# Fitting a minibinder to MsrB, side chain by side chain

The target was peptide methionine sulfoxide reductase MsrB, an enzyme that repairs oxidized methionine. The site combined helices and loops from near both ends of its chain.

Target sequence: MRSRNPIAQENDKGDYIIKRSESEWKQKLDPLQFEILRNAGTERAFSGQLYDNKKPGIYYSAATGQPLFLSDAKYDSGCGWPSFFEPVTEGAILYRTDRSHGMIRTEIIDSSSGSHLGHVFDDGPPPTGLRYCMNSAAMIFVGIDEVPPPLVSYYMENYATEKEKDAVKNFPGK

Starting 65-residue minibinder: MSAAFRFFLILPPAERRKAERQLMRLYLELRPRMSPEQRREWEEMMRENFGEEALRELLRAAAAQ

In silico complex, binder last:
């Protein structure tokens, strides 16, 4: 996949295939998930369950079950958060400028619901030079030999694009 | 490893009924490849989102496979 440099990109138009009110999100998500996914919170460095996960598999949105990253794109950045150098498909991630906390950063959200995932930086490794810095609580990991949990299975049945289906079906490749 | 997930409780009634049927079908199809822990996760999701009667129906259908 050819990756564009998303730094300073804004492509979120608010048109998500999965729309819920904030009160509905609050009902379905546990408090940490809600804080991160809907209120743009950040988990503590080195505290996430997926930080040191090295198993082959796929990382999905905890809000919707949308596939976000393949384990092949995960690398050890030393930052204390799970890091990836590219998303699973071109349209999986949307970008917003984040001016919070006296910084200018590029927020990343899932394209299916607009839920906060983390930020992207340009200090990543080849081939993209990008570091998608993710909250573990924003993701569900499914190993290559594991049956997906209900939310992921439902997304793949009802909302997944052909590109998303192909990417998931073909992993870990031929 | 995920807690019981209540995504389906907030669907409109017709969509919720459709989701219940789809999830039952997917469970029965995938169940032979699930570990006991994976089976418990799906079954708890069914109970949390669709109730005890839905769980009973699911378990009866699985026993008939």
């Amino acid at each position: 996949m050819r990756s564009r440099n998303p730094i300073a990109q804004e492509n979120d138009k608010g048109d998500y295939i999965i729309k819920r009110s904030e009160s509905e999100w609050k009902q379905k998500l546990d408090p940490l998930q809600f804080e991160i996914l809907r209120n743009a919170g950040t988990e503590r460095a080195f505290s996430g369950q997926l930080y040191d996960n090295k198993k082959p598999g796929i990382y999905y949105s905890a809000a919707t079950g949308q596939p976000l990253f393949l384990s092949d794109a995960k690398y050890d950045s030393g930052c204390g958060w799970p890091s990836f150098f590219e998303p699973v498909t071109e349209g999986a991630i949307l970008y917003r400028t984040d001016r919070s906390h006296g910084m200018i950063r590029t927020e990343i959200i899932d394209s299916s619901s607009g839920s906060h995932l983390g930020h992207v930086f340009d200090d990543g490794p080849p081939p993209t030079g990008l570091r998608y810095c993710m909250n573990s609580a924003a993701m569900i990991f499914v190993g290559i030999d594991e049956v997906p949990p209900p939310l992921v299975s439902y997304y793949m049945e009802n909302y997944a694009t052909e590109k998303e289906k192909d990417a998931v079906k073909n992993f870990p490749g031929k | 490893m995920s807690a019981a997930f209540r995504f389906f409780l907030i669907l409109p009634p017709a969509e919720r009924r459709k989701a219940e049927r789809q999830l039952m079908r997917l469970y029965l199809e995938l169940r032979p490849r699930m570990s006991p822990e994976q089976r418990r996760e799906w079954e708890e999701m069914m109970r949390e989102n669709f109730g005890e009667e839905a769980l009973r129906e699911l378990l009866r259908a699985a026993a008939a496979q």

On the target, V147, P148, P149, P150 and L151 formed a nonpolar stretch leading into S153, Y154, E157 and N158, with I18, R20, E24 and K28 alongside. The binder met this surface with its N-terminal loop, two helices and the loop between them. All structures and binding changes here were computed, not measured.

## Helix 2 and the N-terminal loop

The first trial was Q38M in binder helix 2, where the glutamine only grazed target E146 and V147. With this substitution, the predicted verdict for binding was improvement, and it was kept. M38 settled against target P148 and P149, while binder E41 picked up target P150. A flexible, nonpolar side chain probably suited the proline rings better than an amide did.

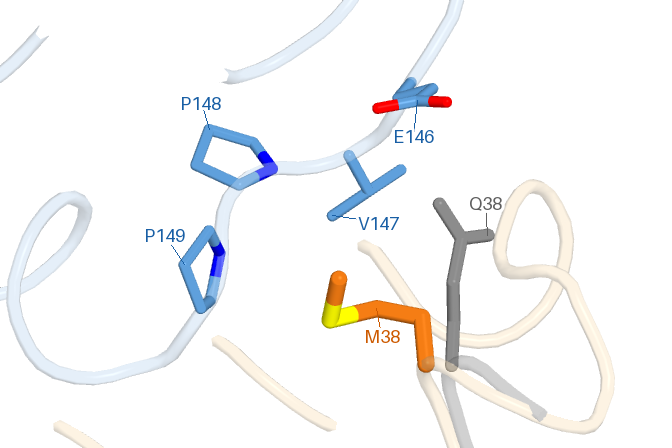
Q38M beside target E146, V147, P148 and P149, with the old side chain gray, the new one orange and target residues blue. These views use one predicted model apiece and draw its polar contacts as dashes; the description keeps to bonds found in a majority of the models.

F7W enlarged a loop residue that lay against target I18, K28, L151 and Y154. Computed against the best design so far, binding came out about flat, so F7 stayed. Tryptophan lost the K28 contact, kept the others and hydrogen-bonded to the backbone of target A63, perhaps an even trade.

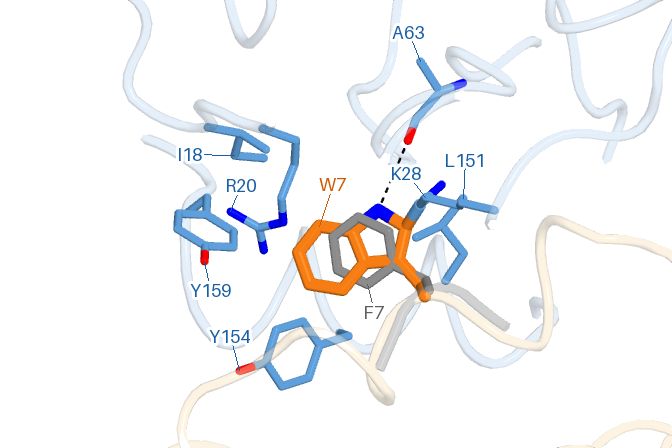
F7W among target I18, R20, K28, A63, L151, Y154 and Y159.

S2M replaced a loop serine that had no lasting contact with MsrB. The binder was predicted to bind much as before, and S2 stayed. Methionine merely brushed target D30 and Q33, apparently adding little, and binder E41 lost target P150.

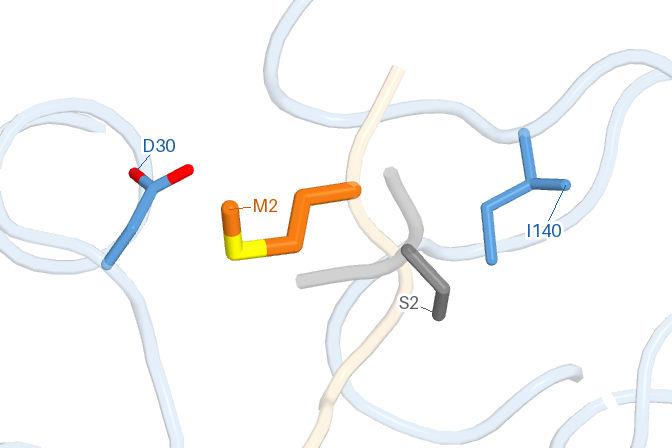
S2M with target D30 and I140.

Back in helix 2, M38F swapped out the methionine resting on target P148 and P149. I'd call this one a loser for predicted binding. The ring touched target V147 and P149, but binder W42 lost its hydrogen bond to the target P148 backbone and its contact with S153, and binder E41 left target P150. The rigid ring may have displaced its neighbours.

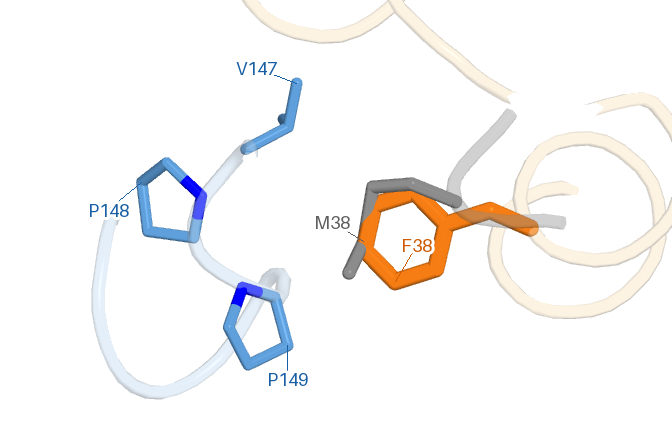
M38F beside target V147, P148 and P149.

F5D changed a loop phenylalanine that had touched target L151 at the start but had no steady partner in the best design so far. Modelled against the target, the variant gained affinity and was carried forward. Aspartate made no steady contact in this model either, so the contacts did not explain the gain.

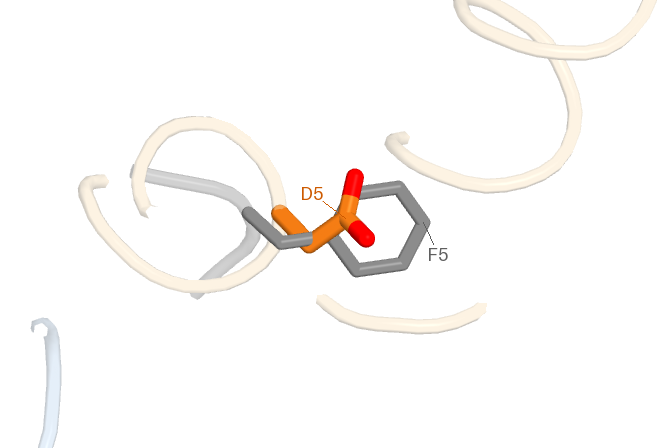
F5D, with no target residue near enough to draw.

## Around target V147 and the prolines

M34W put a bulky ring in the loop between the binder's helices, where methionine leaned on target V147. The predicted verdict was severe impairment. The variant could not be placed reliably on MsrB, leaving no new contacts to interpret; tryptophan may simply have been too large.

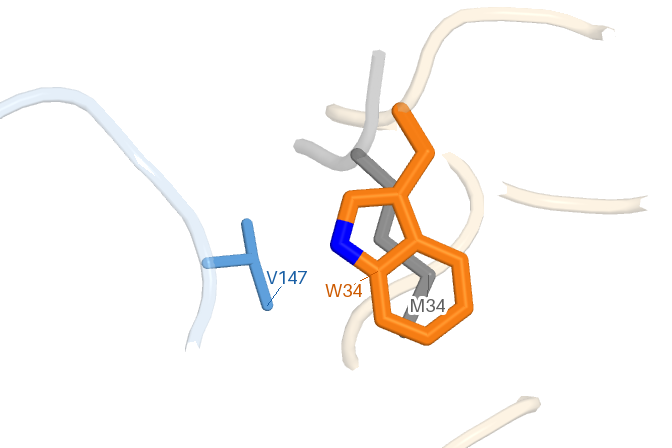
M34W beside target V147.

W42E replaced the helix 2 tryptophan that hydrogen-bonded to the backbone of target P148 and covered P149, P150 and S153. Against the best design so far, the computed outcome was strongly negative for binding. No dependable bound arrangement emerged. Glutamate offered neither a broad ring nor a hydrogen-bond donor, a likely reason.

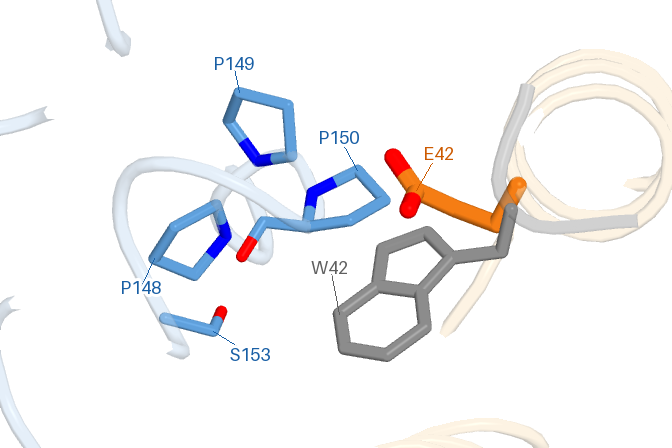
W42E laid onto the earlier design's pose, with target P148, P149, P150 and S153.

W42F put a smaller aromatic in place of that same tryptophan over the prolines. This binder was predicted to bind far less readily, and again its placement was uncertain. Together, the two variants suggested that the position needed the indole's size, its NH donor, or both.

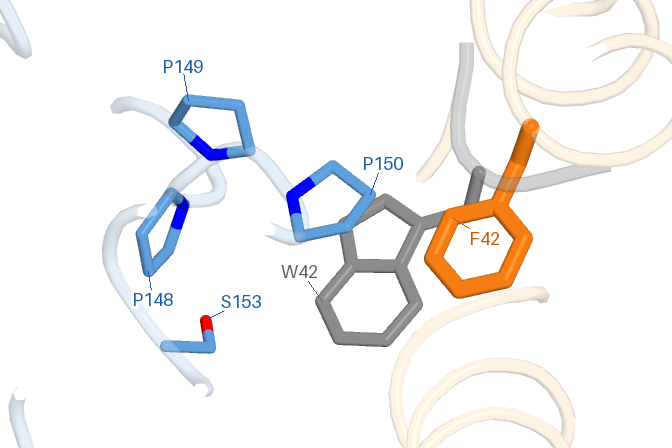
W42F with target P148, P149, P150 and S153.

## Along the binder's helices

E20R reversed the charge of a helix 1 residue with no regular target partner. I'd call it a winner for predicted binding, and it joined Q38M+F5D. Arginine found no partner either, and binder R6 lost its packing against target K28. The contacts offered no explanation, though longer-range electrostatics might have contributed.

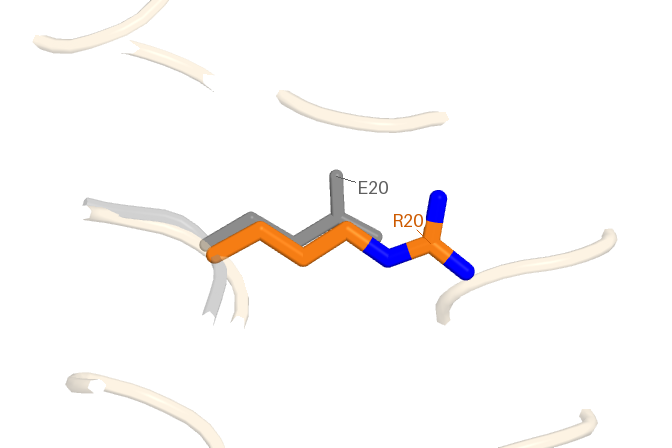
E20R on the binder, with no target residue close enough to show.

E15M altered a helix 1 glutamate that lightly touched target Y154 and Y159. The variant showed a large loss in modelled affinity. Methionine only skimmed Y159, while binder A3 gained contact with target L29. Such small changes did not account for the size of the loss.

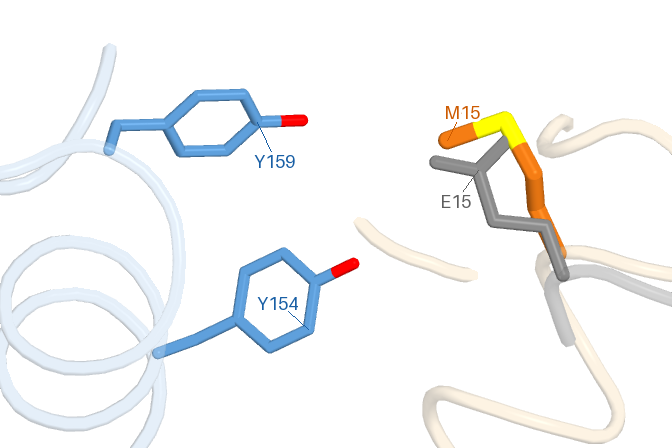
E15M near target Y154 and Y159.

E15P tried proline in place of the same glutamate at the edge of those tyrosines. The verdict for predicted binding was heavy impairment. Proline made no lasting contact, and the binder shifted: its F8, L11 and Q22 gained target K28, Y154 and E157 respectively, its F7 lost target I18 and R20, and its R6 lost a hydrogen bond to the target Q27 backbone. Proline can distort a helix, but helix-friendly methionine also fared badly, so the glutamate itself probably mattered.

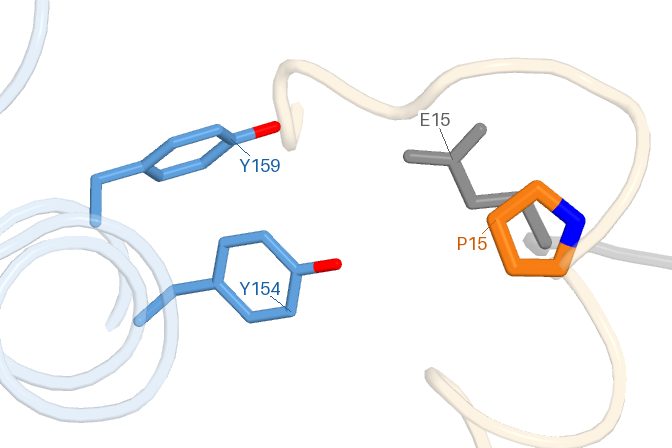
E15P near target Y154 and Y159.

L26V shortened a helix 1 leucine that by then rested against target E157. Computed against the best design so far, the result was sharply negative for binding. Valine scarcely reached target S153 and E157, and binder E41 lost target P150. Shorter reach and valine's poorer fit in helices were both plausible causes.

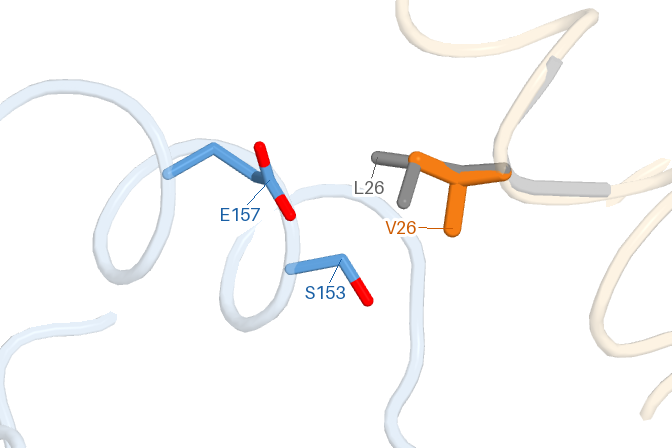
L26V beside target S153 and E157.

In helix 2, M45F replaced a methionine lying on target P150. The binder was now expected to bind less readily. Phenylalanine still met P150, but binder E41 lost it, binder F7 lost target Y154, and binder R6 lost its bond to target Q27. Accommodating the ring may have unsettled distant parts of the interface.

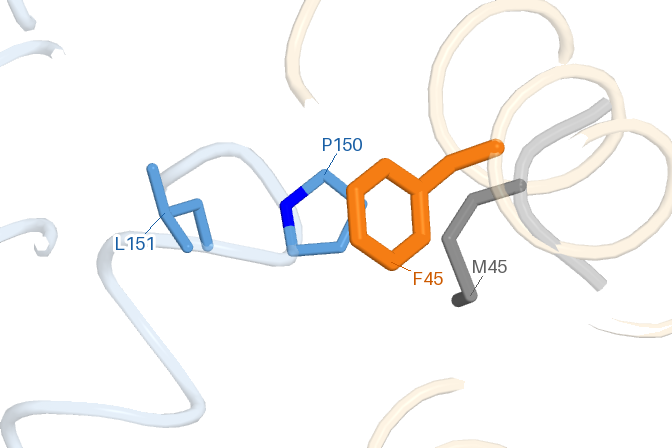
M45F beside target P150 and L151.

## The N-terminal loop from A3 to F8

A3S added a hydroxyl to a loop alanine that just brushed target D30. I'd call this a predicted winner for binding, and it was kept. Serine had no persistent target contact, leaving the gain unexplained; a polar residue may have suited the loop better.

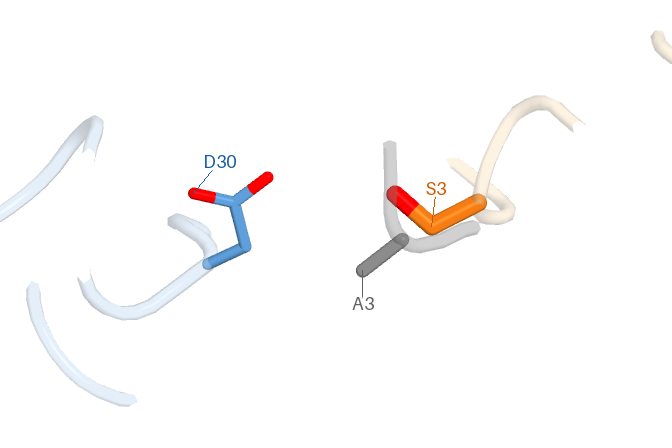
A3S near target D30.

F8L removed a loop aromatic that sat against target Y154. Modelled against the target, the variant lost affinity. Leucine held no steady contact, and although binder Q22 gained target E157, binder D5 and F7 lost target L151 and I18 respectively. The ring probably helped seat the whole loop.

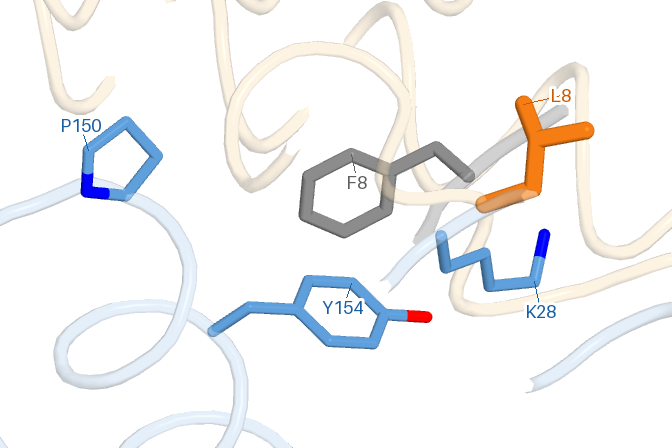
F8L with target K28, P150 and Y154.

D5M replaced the loop aspartate, which in the best design so far formed a salt bridge with target K28 and touched L151. The predicted verdict was impaired binding. Methionine kept neither contact, and binder R6 lost its hydrogen bond to the target Q27 backbone. Since aspartate outdid both phenylalanine and methionine, negative charge likely helped here, although the salt bridge had been absent when D5 first appeared.

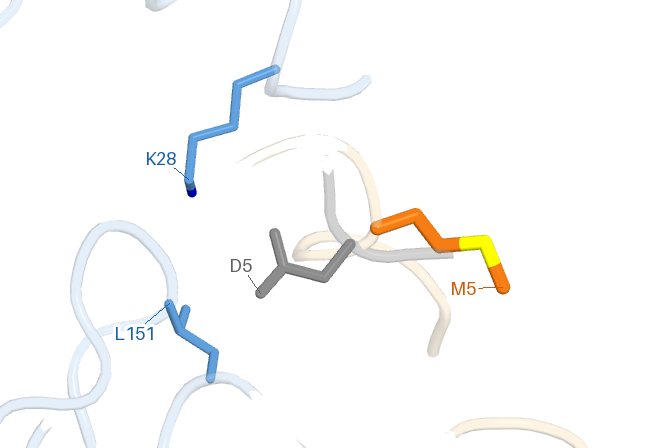
D5M beside target K28 and L151.

## The whole interface

The best design overall was A3S+F5D+E20R+Q38M. It was predicted to bind far better than the starting design, with a confidently modelled interface.

Final sequence: MSSADRFFLILPPAERRKARRQLMRLYLELRPRMSPEMRREWEEMMRENFGEEALRELLRAAAAQ

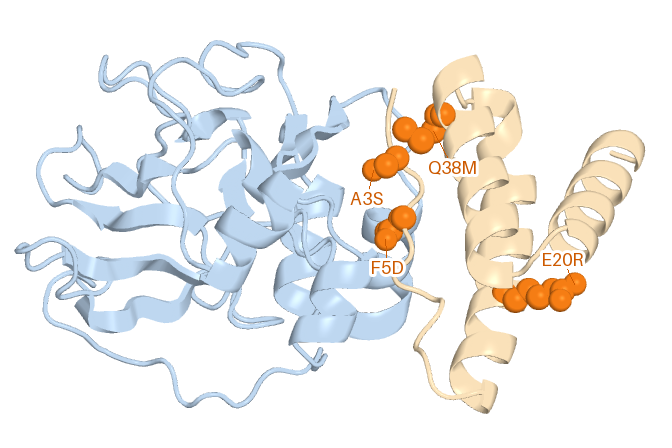
The final complex, with the target pale blue, the binder pale orange and the side chains of A3S+F5D+E20R+Q38M as orange spheres.

The predictions favored a binder that covered the target's V147 to P150 stretch with tryptophan at position 42 and flexible methionines at 34, 38 and 45. Around target Y154 they favored aromatics at binder positions 7 and 8, with either phenylalanine or tryptophan serving at 7. Polar contacts bordered this core: binder D5 with target K28, binder R6 with the target Q27 backbone, and binder Q22 and R25 with target N158 and E157, though of these only position 5 was varied.

They also favored keeping binder E15 and L26, and using serine at 3 and arginine at 20, even though neither of those two steadily touched MsrB. The changes to avoid were aromatic rings in place of the three methionines, smaller side chains at 8, 26 or 42, methionine or proline at 15, and a nonpolar residue at 5.